# Antibody Fv variants against an SCP2 domain-containing protein

Target, an SCP2 domain-containing protein: MTKQELVAKMQENQAWLPGKTVKLDFGGDEGAVLLDGKNNQVSESGDGAADTTIKVSWADWEAMANGQLDGMTAFMTGKLKVEGDMSNAMQLQGVLAKLR

Starting Fv: VH: QVQLQQSGPRLVRPSQTLSLTCAISGDSITAKYLAWSWIRQSPSRGLEWLGRTFYYEGWYNDYAVSVKSRITVNPDTSRNQFTLQLNSVTPEDTALYYCARAQMEDYPLLFVYWGQGTLVTVSS VL: QSALTQPASVSGSPGQSITISCTGTSSDIGSGMLVSWYQQHPDKAPKVLLYDVSKRPSGVSSRFSGSKSGNTASLTISGLQAEDQADYHCSSLDSNSQQVFGGGTKLTVL

Modelled complex:
């Protein structure tokens, strides 16, 4: 799955938290995705700030999307890092389950 | 049903190593999304998480900062148990020691299952 | 020293409501990290009362409720009963995956 395909799938499934912004930062050339619950949109993100930033490699993200790695295990092993409001990261897990 | 059974000595001399074992029944120590923890309790510090071990494509350990230089938690898959080793103990390590299981999925790090507790005294 | 601050003791009469506070920092309770409460009777292991700030496991009375504001979580016990006399511990996960506990609060029912 490409990042563009991910963005489209997330937009179709309304993969955001109402009133909050969450940035998925894959690092390096993979860039980032903004889940904008203030404007009800998903976009490829630049350098802007968000209420919560989740840093995770694209490979680890794919493992999570495939059900091979859960969010808390990713956090505890250091594969996933959270900046800002941690509660948004926890709530997002249920929203992202809809992408299956 | 899940049960955690503790064993180990109740008296340890200062500078020695405190060693406790927690045997697991009703679960596998390699079961997904579980963490196996040691927690101690004393009147002066209350409950204090010491560390955990868990399996994800290999073993991981996390240790409390306060004991990180002295602690080891070792899984033993063949016996379905895990151990606590705390080196260079002092009387301040006197406490009631518990093992506990934490779930990492849905209810992360919630300690529902506890061992029976082992009161360890560190004294000359 | 415990990472989270609780009052050492509180007391109340049967039928009253009491609240136990648990104060941490912006990197544990304040960051919205998981907050749980445990009840511990003498000579027993702690038992879960609340998780995710305010959620009750099956079998826990609705007299127990929880809330959080800023860096402080609160456990409220309404309709206080004699069997509520116990130690109460708050716990949180901090941003470095450290499990942190409060020092505990002894509740005396008068």
């Amino acid at each position: 799955m490409t990042k563009q395909e991910l963005v489209a799938k997330m937009q179709e499934n309304q993969a955001w938290l109402p009133g909050k912004t969450v940035k998925l930062d894959f690092g390096g050339d993979e860039g980032a995705v903004l889940l904008d619950g203030k404007n009800n949109q998903v976009s490829e993100s630049g350098d802007g700030a968000a209420d919560t930033t989740i840093k995770v490699s694209w490979a680890d993200w794919e493992a999570m999307a495939n059900g091979q790695l859960d969010g808390m295990t990713a956090f505890m092993t250091g594969k996933l890092k959270v900046e800002g409001d941690m509660s948004n990261a926890m709530q997002l897990q249920g929203v992202l389950a809809k992408l299956r | 049903q899940v049960q955690l059974q503790q064993s180990g000595p109740r008296l340890v001399r200062p500078s020695q190593t405190l060693s406790l074992t927690c045997a697991i029944s009703g679960d596998s120590i390699t079961a997904k999304y579980l963490a196996w923890s040691w927690i101690r309790q004393s009147p002066s510090r209350g409950l204090e998480w010491l560390g955990r071990t868990f399996y994800y494509e290999g073993w991981y350990n996390d240790y409390a900062v306060s004991v990180k230089s002295r602690i080891t938690v070792n899984p033993d898959t063949s016996r379905n148990q895990f151990t606590l080793q705390l080196n260079s103990v002092t009387p301040e390590d006197t406490a009631l020691y518990y093992c506990a299981r934490a779930q990492m999925e849905d209810y992360p790090l919630l300690f529902v299952y506890w061992g029976q507790g082992t009161l360890v005294t560190v004294s000359s | 020293q415990s990472a989270l601050t609780q009052p050492a003791s509180v007391s109340g009469s049967p039928g009253q409501s009491i609240t136990i506070s648990c104060t941490g920092t912006s990197s544990d309770i304040g960051s919205g990290m998981l907050v749980s409460w445990y009840q511990q009777h003498p000579d027993k292991a702690p038992k879960v009362l609340l998780y995710d700030v305010s959620k009750r496991p099956s079998g826990v009375s609705s007299r127990f409720s929880g809330s959080k504001s800023g860096n402080t979580a609160s456990l409220t016990i309404s309709g206080l009963q004699a069997e509520d006399q116990a130690d109460y511990h708050c716990s949180s996960l901090d941003s470095n995956s450290q499990q942190v506990f409060g020092g505990g609060t002894k509740l005396t029912v008068l």

Every structure and binding effect described here was predicted by computation rather than measured.

## CDR-H3 and CDR-L1

For the first mutant, H:Y107W, the predicted result was much better binding. (H: and L: mark the binder's heavy and light chains, target residues have no prefix, and each chain is numbered sequentially.) In CDR-H3, H:Y107 had made no stable contact, whereas tryptophan packed against M72, F75, M86 and M90. Its larger, less polar ring probably covered a hydrophobic patch that tyrosine had left open. H:M104 also gained contact with T73, and H:L109 with M72. This mutant became the working design.

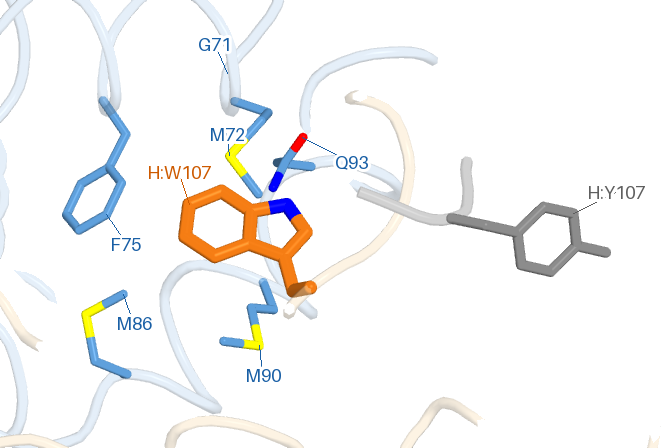
H:Y107W near M72, F75, M86 and M90, with the old binder laid onto the new pose, the old side chain gray, the new one orange and target residues blue. In every panel, a dashed line is a polar contact in that particular model; the discussion ignores those that don't recur across predictions.

When L:M33W was introduced into the working design, predicted binding held steady. Methionine at this CDR-L1 position lay against M86, and tryptophan reached F75 and M90 as well. The wider contact brought no evident benefit, and the change was not kept.

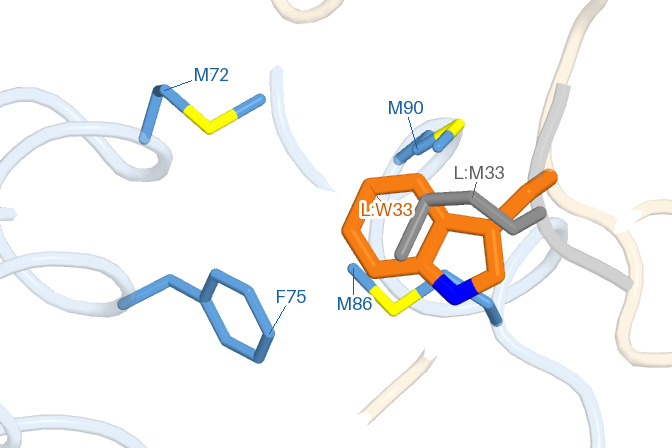
L:M33W beside target residues M72, F75, M86 and M90.

## CDR-H2 and the surrounding loops

The computed binding outlook for H:Y56M was negative. In CDR-H2, tyrosine had packed against L69 and T73 and hydrogen-bonded to the backbone of Q68. Methionine retained only T73, suggesting that a flexible chain could not replace the ring. H:M104 also lost T73, and H:L109 and L:L93 lost M72. Tyrosine was retained.

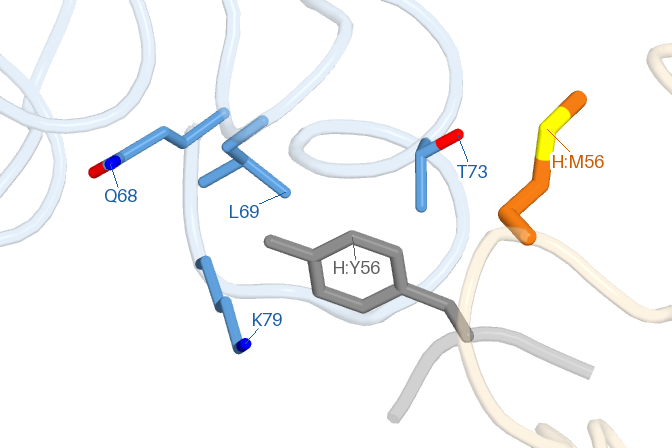
H:Y56M with target residues Q68, L69, T73 and K79.

Once H:Y33T + L:G32Y was introduced, the modelled binder was neither tighter nor weaker. In CDR-H1, threonine only grazed D70, against which tyrosine had rested. In CDR-L1, the new tyrosine packed against M86, where glycine had skimmed the surface. The H:Y56 bond to Q68 and the H:M104 contact with T73 disappeared. Gains and losses may have cancelled, but neither change was tested alone, and the pair was set aside.

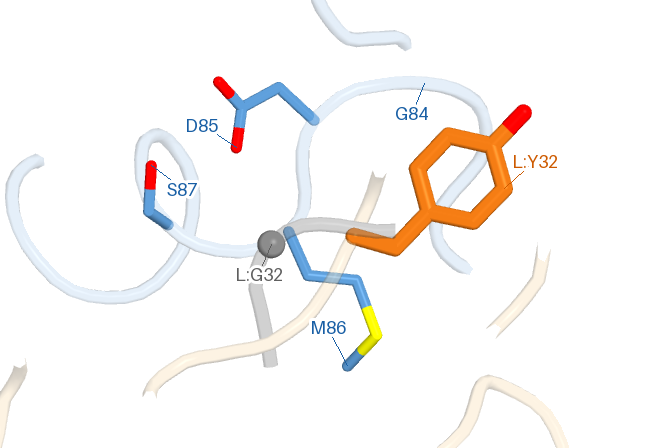
L:G32Y alongside target residues G84, D85, M86 and S87.

For H:Y60R, the short answer was no expected change in binding. Both side chains lay against T77 from CDR-H2, so the aliphatic part of arginine may have stood in for the ring. H:Y56 again lost its bond to Q68, and H:M104 its contact with T73, without apparent cost. The working design stayed as it was.

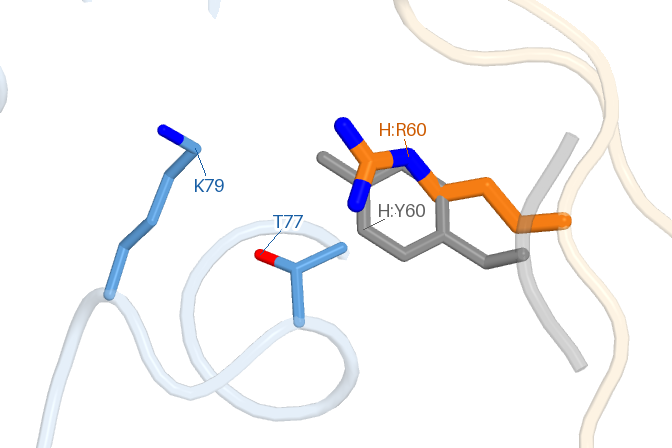
H:Y60R next to target residues T77 and K79.

When H:R52G was introduced, predicted binding declined sharply. The CDR-H2 arginine had packed against M76, and with glycine the Fv could not be placed reliably on the target. Removing the side chain may have cost that packing and loosened the loop, although there was no dependable structure to show it. Arginine was kept.

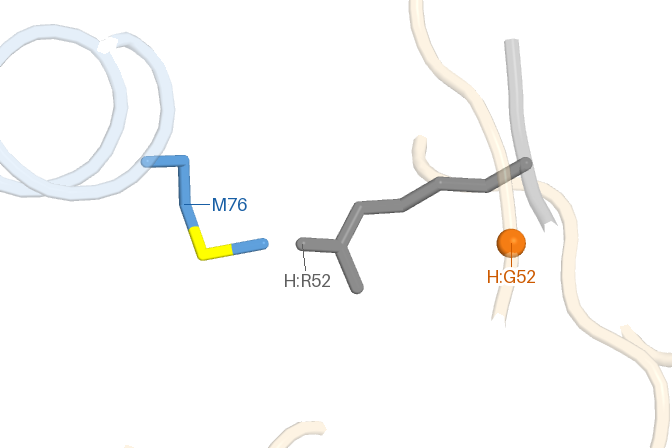
H:R52G with target residue M76.

## CDR-L3 and the heavy-chain loops

The predicted binding outlook for L:S95G was negative, and the change was not adopted. Serine and glycine at this CDR-L3 position each only brushed F75. The H:Y56 bond to Q68 was lost, but neutral mutants had lost it too, so the contacts did not explain the decline.

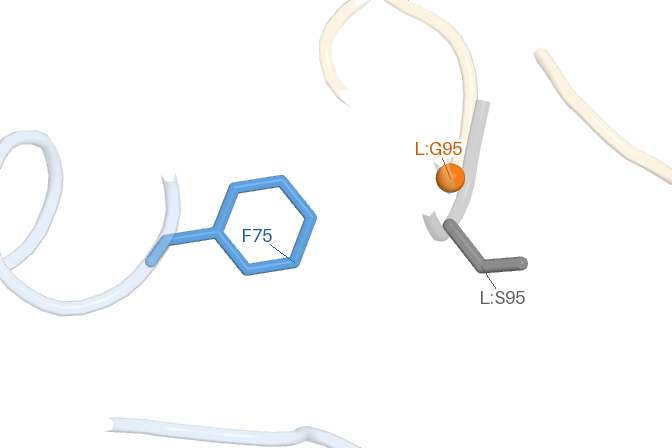
L:S95G near target residue F75.

With H:F54Y + H:W107Y in place, the Fv was predicted to be a weaker binder. Tyrosine at H:54 in CDR-H2 preserved the packing against M76 and T77, but tyrosine at H:107 gave up M72, F75, M86 and M90. The Q68 bond and the H:M104 contact with T73 also went. The first mutant pointed to the missing tryptophan as the probable cause, while the effect of H:F54Y alone remained uncertain. Neither change was kept.

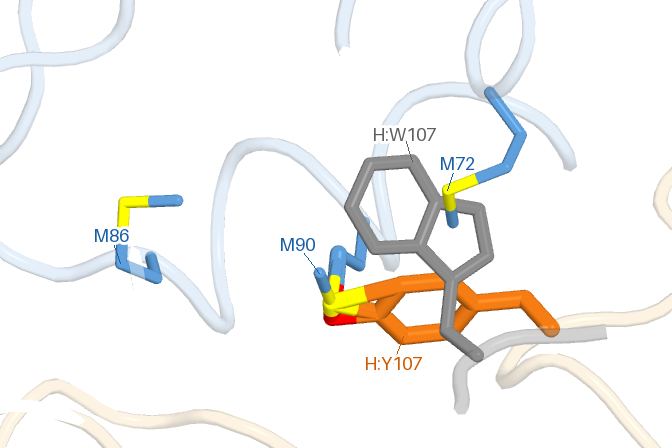
H:W107Y near M72, M86 and M90, with the old binder laid onto the new pose.

In brief, H:L109I + L:Q99L was expected to leave binding unchanged. Isoleucine in CDR-H3 met M72 and M76 just as leucine had, consistent with their similar size and hydrophobicity. Neither residue at L:99 in CDR-L3 made lasting contact with the target. The Q68 bond and the H:M104 contact with T73 were again absent, and the pair was not carried forward.

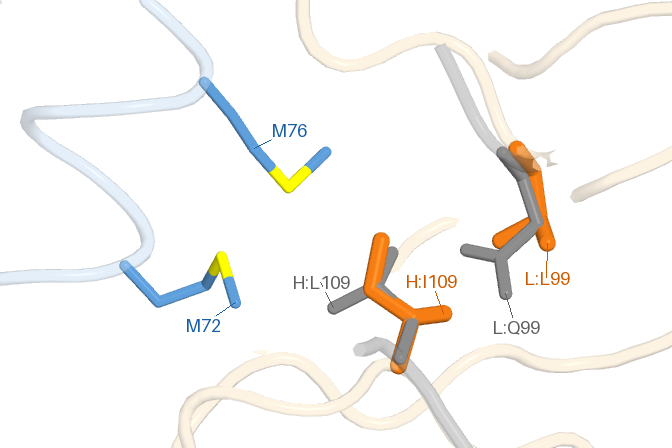
H:L109I + L:Q99L with target residues M72 and M76.

When H:Y56V was made in the working design, computed binding declined, so tyrosine stayed. Like methionine, valine held T73 but lost L69 and the Q68 bond, and H:M104 lost T73. Because neutral mutants had shared the latter two losses, the ring's reach to L69 seemed the better explanation for both substitutions.

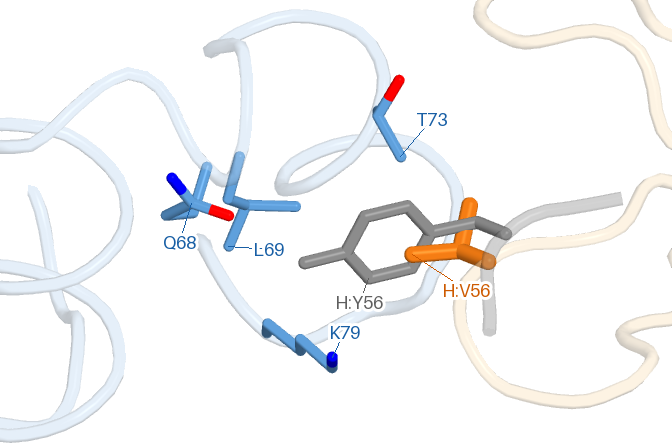
H:Y56V with target residues Q68, L69, T73 and K79.

The predicted outlook for H:Y56V + H:W107Y was negative. Valine touched T73 and M76 but neither Q68 nor L69, tyrosine at H:107 left the hydrophobic patch, and the Fv shifted on the target. In that pose H:Y33 hydrogen-bonded to D70 and met M72, while H:M104 exchanged T73 for F75. H:R52 lost M76 and H:L109 lost M72. The new contacts apparently did not make up for the old ones, and the mutant was dropped.

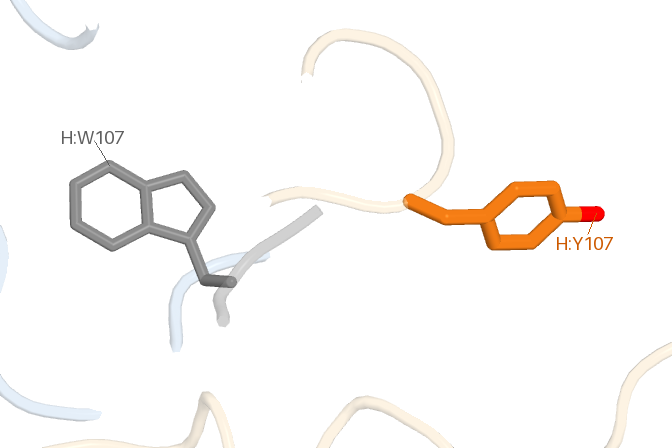
H:W107Y with the old binder laid onto the new pose and no target residue close enough to be drawn.

Once H:R52M + H:W107M was introduced, the Fv was predicted to be a much weaker binder. The pair replaced both the arginine on M76 and the tryptophan on the hydrophobic patch, and no trustworthy pose emerged. This resembled H:R52G, but the loss could not be assigned to either change alone. Both were discarded.

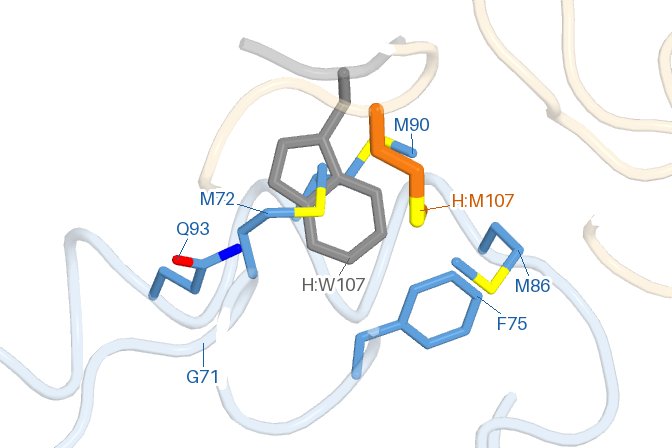
H:W107M near M72, F75, M86 and M90, with the mutant laid onto the earlier design's pose.

## CDR-H1, CDR-H3 and CDR-L1

For H:A35I + H:P108K, the predicted result was better binding. Neither alanine nor isoleucine at H:35 in CDR-H1 engaged the target steadily. In CDR-H3, lysine just reached M72, where proline had made no stable contact. Meanwhile H:Y33 lost its packing against D70, and L:L93 against M72. These contacts did not account for the gain; altered internal packing or loop shape was possible, but neither change was isolated. Both entered the working design.

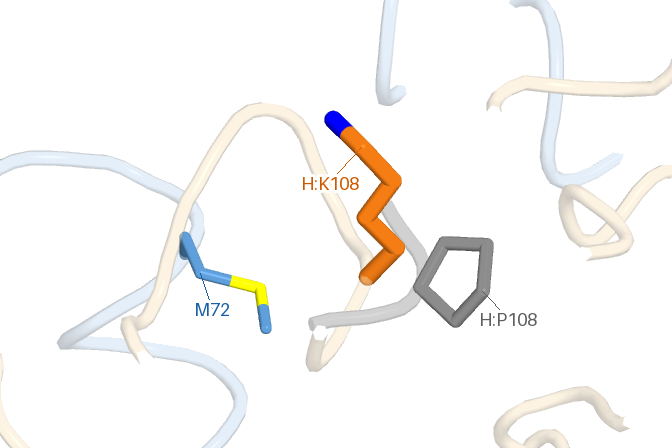
H:P108K beside target residue M72.

When L:M33W was introduced into this new working design, predicted binding improved. Methionine here already touched F75, M86 and M90, and tryptophan kept the same partners, perhaps fitting them more closely with its broad, rigid ring. The same change had been neutral earlier, so its benefit appeared to depend on the heavy-chain background. It was carried forward.

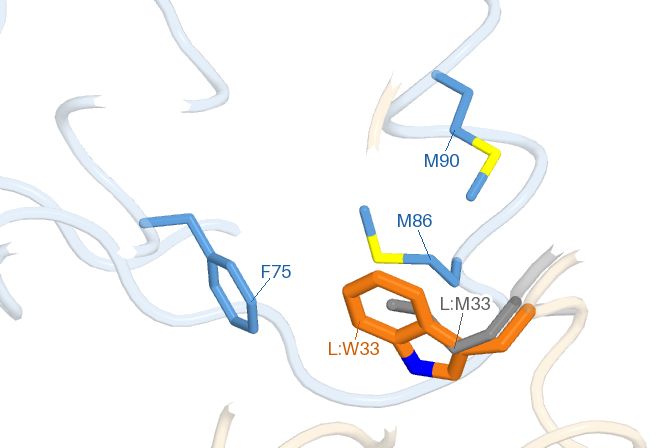
L:M33W with target residues F75, M86 and M90.

The computed binding outlook for L:W33I was negative. Isoleucine held M90 but lost F75 and M86, although L:L93 picked up a contact with F75. The short, branched side chain probably could not span a surface that both methionine and tryptophan had reached across. Tryptophan was retained.

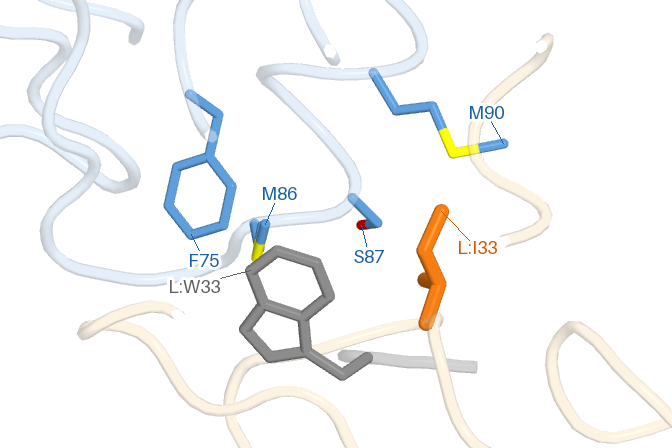
L:W33I with target residues F75, M86, S87 and M90.

## The whole interface

The best design carried H:A35I + H:Y107W + H:P108K + L:M33W. It was predicted to bind far better than the starting Fv, and its interface was modelled with confidence.

Final Fv: VH: QVQLQQSGPRLVRPSQTLSLTCAISGDSITAKYLIWSWIRQSPSRGLEWLGRTFYYEGWYNDYAVSVKSRITVNPDTSRNQFTLQLNSVTPEDTALYYCARAQMEDWKLLFVYWGQGTLVTVSS VL: QSALTQPASVSGSPGQSITISCTGTSSDIGSGWLVSWYQQHPDKAPKVLLYDVSKRPSGVSSRFSGSKSGNTASLTISGLQAEDQADYHCSSLDSNSQQVFGGGTKLTVL

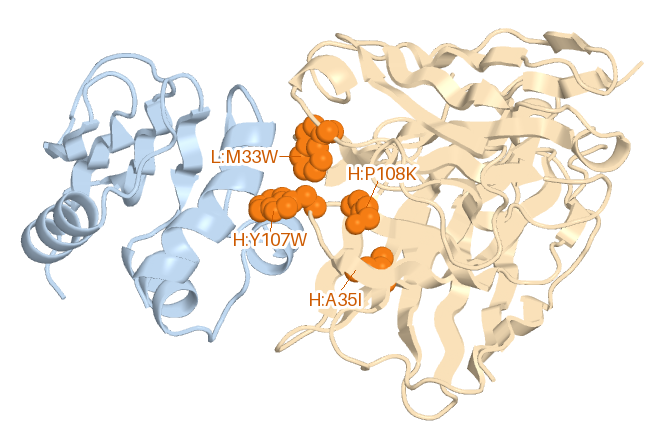
The final complex, with the target pale blue, the binder pale orange and side chains that differ from the start as orange spheres.

The predictions favored large aromatic side chains on the target's methionine-rich helical surface. The clearest preference was for tryptophan at H:107, which in the final model covered G71, M72, F75, M86, M90 and Q93. Tryptophan at L:33 shared F75, M86 and M90, but was favored only once H:I35 and H:K108 were present. Aliphatic residues at H:104 and H:109 covered M72 and M76, and L:S31 made a backbone-to-backbone hydrogen bond with M86.

In CDR-H2, the predictions favored keeping arginine at H:52 against M76 and tyrosine at H:56 against L69, T73 and T77, even without the Q68 bond. The ring of H:F54 lay on M76 and T77. H:Y60 met T77 and hydrogen-bonded to K79, although arginine had been tolerated there. The choices to avoid, by the same predictions, were glycine at H:52 or L:95, methionine or valine at H:56, tyrosine at H:107, isoleucine at L:33, and methionine at H:52 and H:107 together.